Substitutions in a minibinder against an Escallonia pectinesterase inhibitor domain

The site posed a mixed chemical problem: its helices presented two tryptophans and several small polar side chains among many charged groups, most of them acidic. A binder had to cover this surface while offering partners to the polar groups that it shielded from water. The target was a pectinesterase inhibitor domain-containing protein from Escallonia, and the starting design was a helical minibinder of 78 residues. All structures and binding effects described here were computed, and none was measured in an experiment.

Target sequence: MYVVGTATSAVPTTFIEGSCKVTRFPAVCVQSLSAQATAIGRDPQKLAQTSLFVSLARAKSTKLFMLQLAKLRGLRANEHAALKDCLDNMDDGVDRLRQSVREFEELVKAQGEDILWHKSNIATWVSSAMDSEETCKDGLNQPALDGKMKNSITTRIEDATKVTSNALAFLNTL

Starting binder sequence: MVLSALSASQKEELLKIIERYEGGGLAGVFEGYKEFLKKETDKDVRKDVRKFFRRFLKMTDRMRPKAIAKALKRILKQ

In silico complex, binder last:
């Protein structure tokens, strides 16, 4: 494997690439974080914090996509019901990730045993967000919903979940 | 919130899981929640358990453990 780049300067992603190897989804990990290489540097705490923020952004983007689908395409009654249930779960997931981001700000200020307490709380909220994302996806797993709506939503949820899983992995190594 | 799919025994088990918060923090409660869901296959029960746990998590933002346990006991009596 080699990096395809120019002879001109580019912000190194070596730390991100190395760190992402421990995650379940290394390719998604690198792709989701490479634009943030300067902000992350070689700081594991900034890596975890940035990955959590990216996870929140992807969950919000997925929720917005689902809201637009609910408005613009017109849906049969069963599609509307499934989408509504899935949106409720995504909303919970977004709330837990938002809570996690806020708590991480407290983690960076903390000392001693408070660090472990904040880390444990954040890990629990991130894990709960993943549970909500998976519940949304599982609720769409019905033959009557097969089609472009289910496929496009499922693809986005899977991406958001992978990014969230990678963030949890980095949090757990702090 | 009404949790009509839950038996009295299941409600008792959920309260024991929530009580882990005082001694084991949020991680202990989440582990108990995951264990409960692994064993349970009834879709209505699983839905009610998720509702209960999500209500618990919302309460942890601003309430002390004893107050949370008291409030959830009242909810489970409904």
């Amino acid at each position: 494997m080699y990096v395809v780049g120019t002879a001109t300067s580019a912000v190194p992603t070596t730390f991100i690439e190395g760190s992402c190897k421990v995650t379940r989804f290394p390719a998604v990990c690198v792709q989701s974080l490479s634009a943030q290489a300067t902000a992350i540097g070689r700081d594991p705490q900034k890596l975890a914090q940035t990955s959590l923020f990216v996870s929140l952004a992807r969950a919000k983007s997925t929720k917005l996509f689902m809201l637009q689908l609910a408005k613009l395409r017109g849906l049969r009654a069963n599609e509307h019901a499934a989408l509504k249930d899935c949106l409720d779960n995504m909303d919970d997931g977004v709330d837990r990730l938002r809570q996690s981001v806020r708590e991480f700000e407290e983690l960076v200020k903390a000392q001693g045993e408070d660090i472990l307490w904040h880390k444990s709380n954040i890990a629990t909220w991130v894990s709960s967000a993943m549970d909500s994302e998976e519940t949304c996806k599982d609720g769409l797993n019905q033959p009557a919903l097969d089609g472009k709506m289910k496929n496009s939503i499922t693809t986005r949820i899977e991406d958001a979940t992978k990014v969230t899983s990678n963030a949890l992995a980095f949090l757990n190594t702090l | 919130m009404v949790l009509s799919a839950l038996s009295a025994s299941q409600k008792e088990e959920l309260l024991k899981i929530i009580e882990r918060y005082e001694g084991g923090g949020l991680a202990g409660v989440f582990e108990g929640y995951k264990e409960f869901l692994k064993k349970e296959t009834d879709k209505d029960v699983r839905k009610d358990v998720r509702k209960f746990f999500r209500r618990f998590l919302k309460m942890t933002d601003r309430m002390r453990p004893k107050a949370i346990a008291k409030a959830l006991k009242r909810i489970l009596k409904q």

In the starting model, L26 and F30 of binder helix 2 lay against the target surface formed by N121, T124, W125, S127 and S128, and binder Y33 hydrogen-bonded to target D131. On binder helix 3, R50 hydrogen-bonded to target T135, R54 engaged target N89 and D92, and L57 rested on target R96. Each round altered the current lead, initially this design, and was compared with it.

Round 1 introduced A27P/F52A/R54N/D61E, and predicted binding was much stronger. Binder N54 gave up the arginine's salt bridge to target D92 and hydrogen bond to N89, but stayed against D92 and hydrogen-bonded to R96. In the binder loop, the longer E61 formed a salt bridge with target R102, which aspartate had only grazed, and lay against Q99 and W125, although near the like-charged E103. Binder P27 settled on target S120, while position 52 had no lasting contact. The pose also shifted, bringing binder L57 against target W125 and letting binder T60 hydrogen-bond to that tryptophan. No single substitution could be credited, and all four were carried forward.

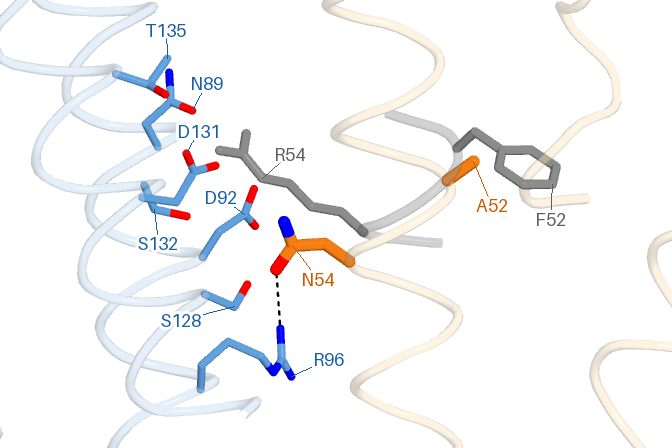
Binder R54N and F52A, with old side chains in gray, new ones in orange, and target residues including N89, D92 and R96 in blue. Dashes in these pictures mark polar contacts in a single prediction; the text follows the consensus of the predictions, so the two can differ.

In round 2, Y33Q was predicted to impair binding severely. The variant could not be placed reliably on the target, even though binder Y33 only brushed target D131 in the current lead. That contact did not explain the loss; the aromatic ring may have supported the binder's own helix packing. Tyrosine was retained.

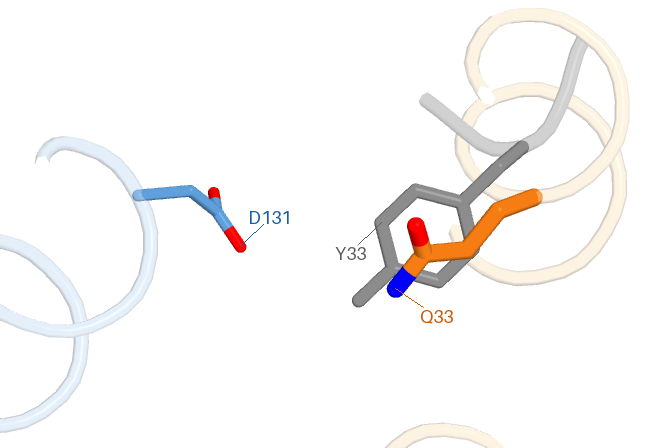
Binder Y33Q beside target D131.

Round 3 tested E31K, which was predicted to improve binding and entered the current lead. Neither residue at this helix 2 position made steady contact with the target, but binder K51 gained a salt bridge to target D88. The benefit was presumably indirect, perhaps from a charge better suited to an acidic site.

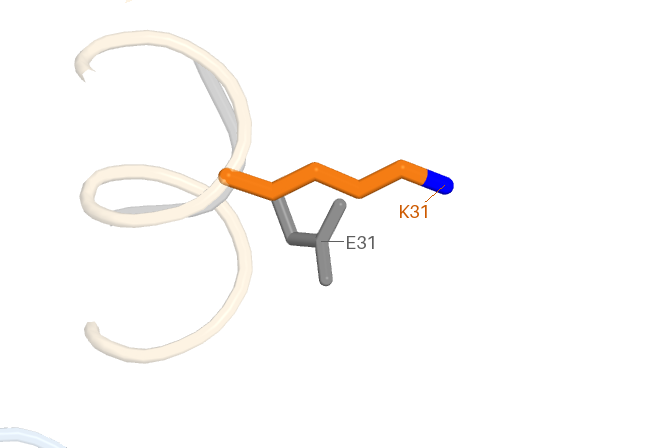
Binder E31K, with no target residue near enough to draw.

With R55A/T60S in round 4, predicted binding was much weaker, and the pair was discarded. Binder position 55, on helix 3, had no steady target contact, and S60 kept the hydrogen bond to target W125. Elsewhere, binder Y33 gained a hydrogen bond to target D131, but binder K51 lost its salt bridge to target D88 and binder R62 lost contacts with target E103 and E106. This round could not separate the two substitutions.

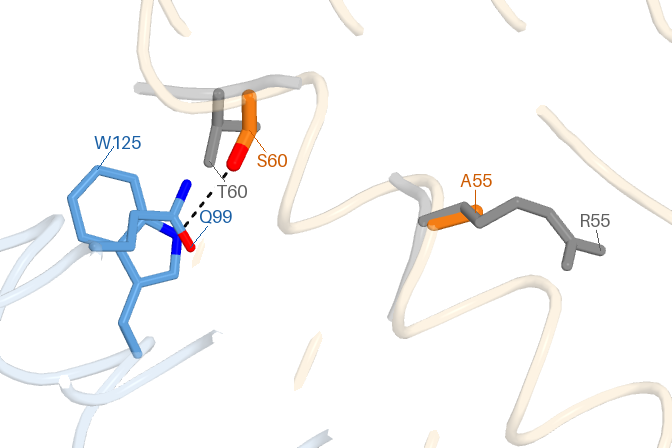
Binder T60S and R55A with target Q99 and W125.

Round 5 made T60S alone, and it was predicted to impair binding greatly. Here the serine, at the end of binder helix 3, scarcely reached target W125, and binder K51 lost its salt bridges to target D88 and D92. Serine retains threonine's hydroxyl but lacks its methyl group, suggesting that the branch helped to fix the local geometry. Threonine stayed.

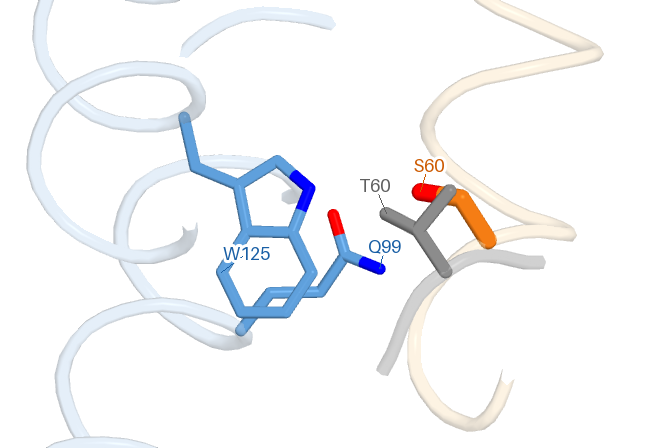
Binder T60S with target Q99 and W125.

L26F/L57A, in round 6, gave much weaker predicted binding and was dropped. Binder F26 lay on target T124 and W125, where leucine had met N121 and T124. Binder A57 still touched target R96 and kept its backbone hydrogen bond to Q99, but no longer reached W125. Binder K51 again lost its salt bridges, although others formed elsewhere. Either added bulk at position 26 or lost nonpolar surface at 57 could have been responsible.

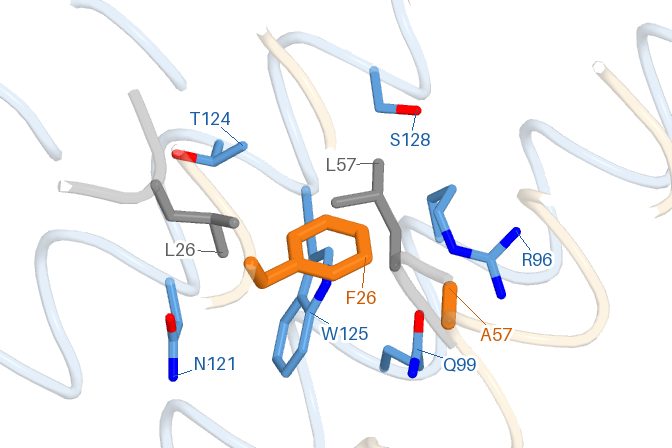
Binder L57A and L26F with target residues including R96, N121, T124 and W125.

In round 7, A67E left predicted binding essentially unchanged. This position on binder helix 4 held no steady contact before or after. A new salt bridge between binder K47 and target D85 brought no evident benefit, and the substitution was not adopted.

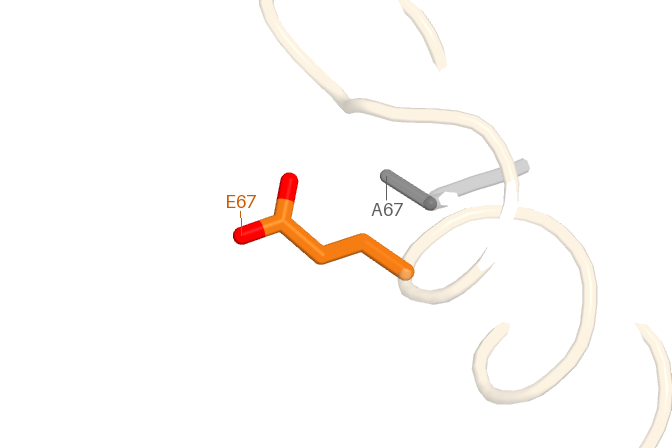
Binder A67E, with no target residue within drawing distance.

Round 8 combined E61L/R64M, which was predicted to impair binding sharply and was set aside. No reliable pose emerged. In the current lead, binder E61 paired with target R102 and binder R64 lay against target W117. Nonpolar replacements would remove the salt bridge and any attraction between cation and aromatic ring, but which loss mattered more was unresolved.

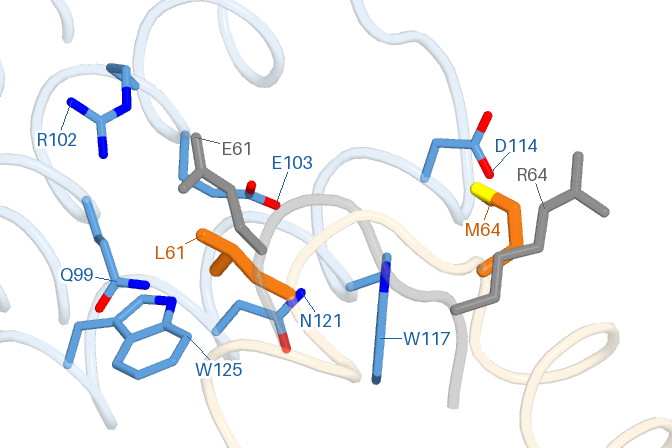
Binder E61L and R64M with target residues including Q99, R102, D114 and W117.

For F30L/F53L/T60S/R62K in round 9, predicted binding was far weaker, leaving the current lead in place. Binder L30 kept contact with target T124 and S128 but not S127, and binder K62 lost the arginine's contacts with target E103 and E106. Binder S60 only skimmed target W125, and position 53 had no steady contact. Because T60S alone had caused a large loss, the other substitutions could not be judged.

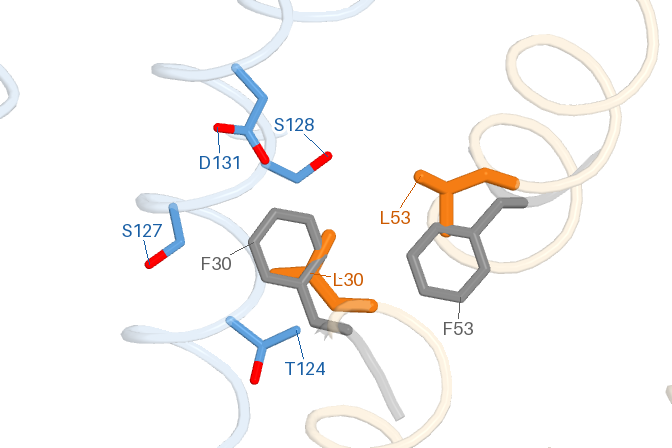
Binder F30L and F53L with target T124, S127, S128 and D131.

Round 10 introduced L37K/K70E and was predicted to improve binding. Where leucine had made no steady contact, K37 on binder helix 2 formed a salt bridge with target D131 and a hydrogen bond with T135. Binder F30 also reached target D131, and binder R50 gained bonds to target D88 and N89. Position 70 remained without a target partner, so the long, cationic K37 was the likelier contributor, though it was not tested alone. Both substitutions were carried forward.

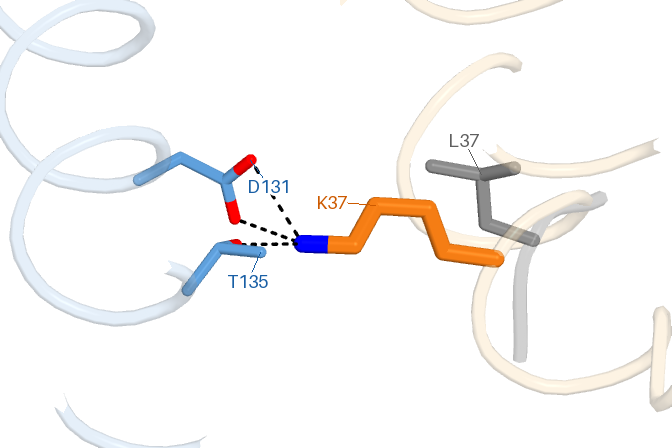
Binder L37K with target D131 and T135.

Round 11 paired I18V/T60S, and predicted binding was weaker. Position 18, on binder helix 1, had no steady target contact, and S60 still hydrogen-bonded to target W125. Farther along the binder helix carrying S60, R50 lost its salt bridge to target D88, and K51 its bridge to target D92. Neither substitution was kept.

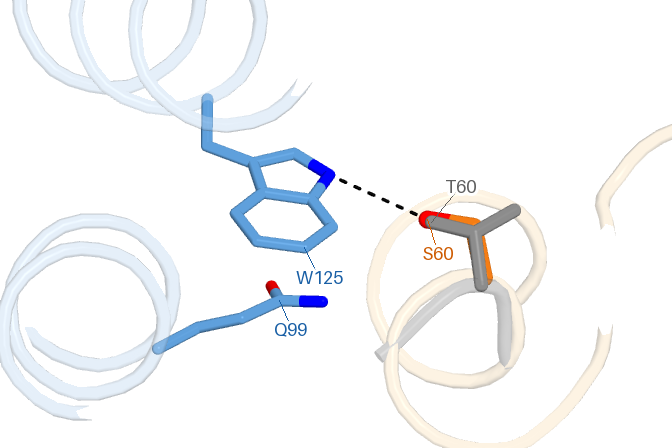
Binder T60S near target Q99 and W125.

In round 12, L26N/E61V was predicted to impair binding heavily and was rejected. The model found no dependable pose. Binder L26 had covered target N121, T124 and W125, a role for which polar asparagine seemed ill suited, and valine could not replace the salt bridge from binder E61 to target R102. Either change might have sufficed.

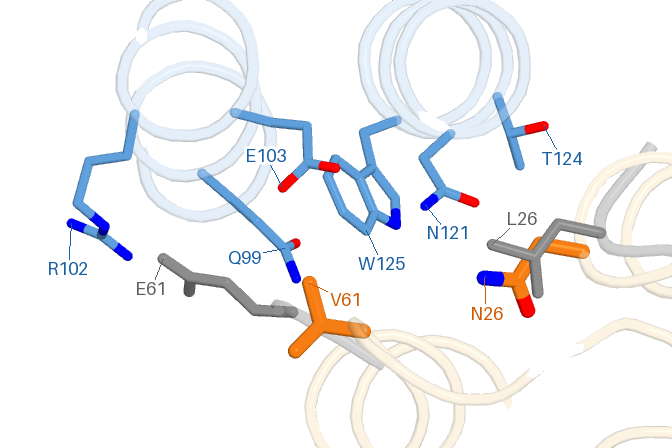
Binder E61V and L26N with target residues including R102, N121, T124 and W125.

Round 13 applied T60S alone to the current lead, giving weaker predicted binding. The hydrogen bond to target W125 survived, but binder R64 lost its salt bridge to target D114 and its contact with W117. A hydroxyl was thus apparently not enough, and threonine, which was retained, may also have helped to position the adjoining loop.

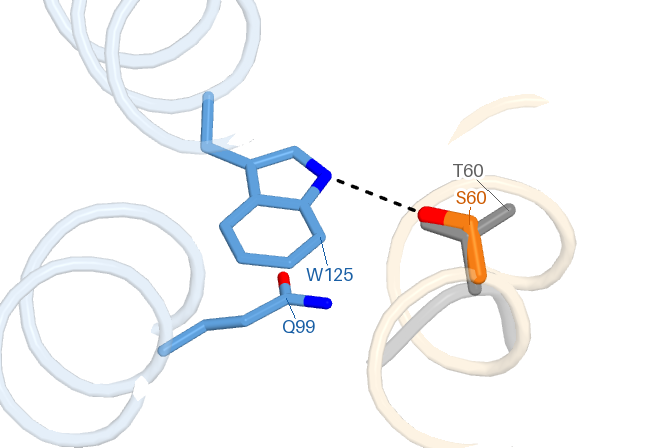
Binder T60S alongside target Q99 and W125.

With Y33G/K37R/R50V/L57D in round 14, predicted binding was much weaker, and the set was discarded. Its pose was uncertain, so only the former contacts could be interpreted. Valine could not reproduce the salt bridges from binder R50 to target D88 and D92, and aspartate put a charge where binder L57 had met target W125. Glycine may have loosened binder helix 2, whereas K37R preserved the charge facing target D131. The individual effects remained unknown.

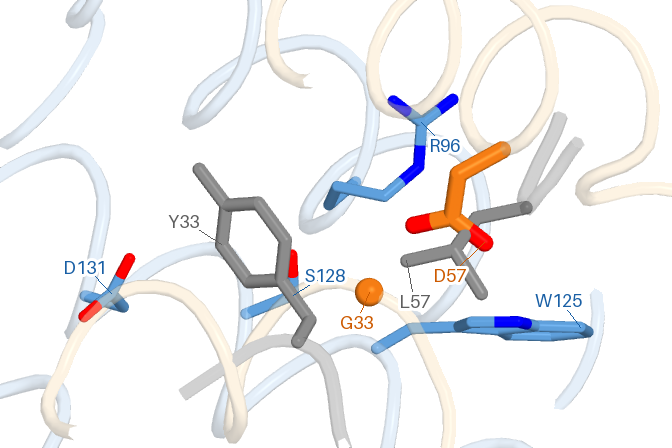
Binder L57D and Y33G, laid onto the earlier design's pose, with target R96, W125, S128 and D131.

In round 15, M63I was predicted to impair binding and was not kept. Methionine in the binder loop had lightly touched target W117 and N121; isoleucine made no steady contact, and neighboring R64 lost its salt bridge to target D114. The branched side chain may have altered the loop's conformation.

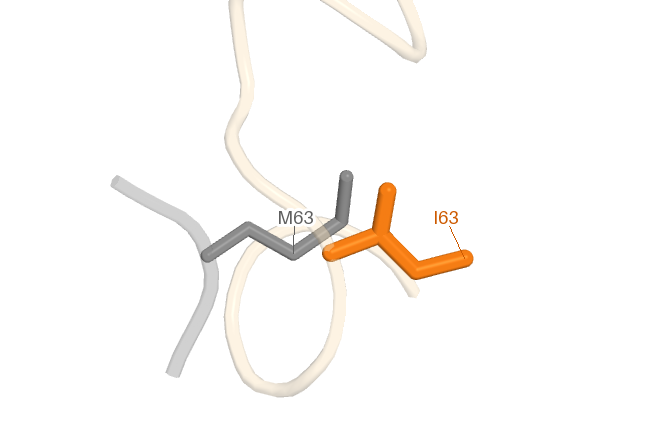
Binder M63I, with no target residue close enough to appear.

The best design overall came from round 10. It carried A27P/E31K/L37K/F52A/R54N/D61E/K70E, had a confidently modelled interface, and was predicted to bind much more strongly than the starting design.

Final binder sequence: MVLSALSASQKEELLKIIERYEGGGLPGVFKGYKEFKKKETDKDVRKDVRKAFNRFLKMTERMRPKAIAEALKRILKQ

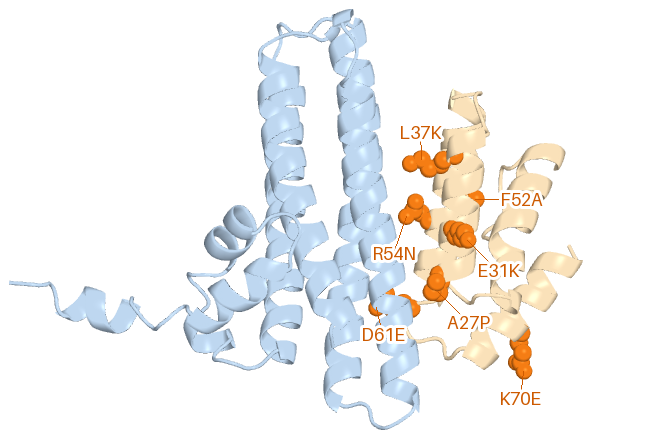
The final complex, with the target in pale blue, the binder in pale orange, and side chains that differ from the start as orange spheres.

Taken together, the predictions favored nonpolar binder side chains, L26, F30 and L57, over the target surface around T124 and W125, with threonine at binder position 60 hydrogen-bonding to that tryptophan. Around this center they favored complementary charges: binder K37 facing target D131, R50 and K51 facing target D88 and D92, E61 facing target R102, and R64 facing target D114. Binder N54 added hydrogen bonds to target D92 and R96, while binder R64 and P65 covered target W117. Most of these preferences rested on modelled contacts or combined substitutions. Single substitutions supported lysine over glutamate at binder position 31 and argued against T60S, Y33Q and M63I. The predictions also disfavored variants that shrank the nonpolar center, made it polar, or replaced the charged partners around it with hydrophobic residues.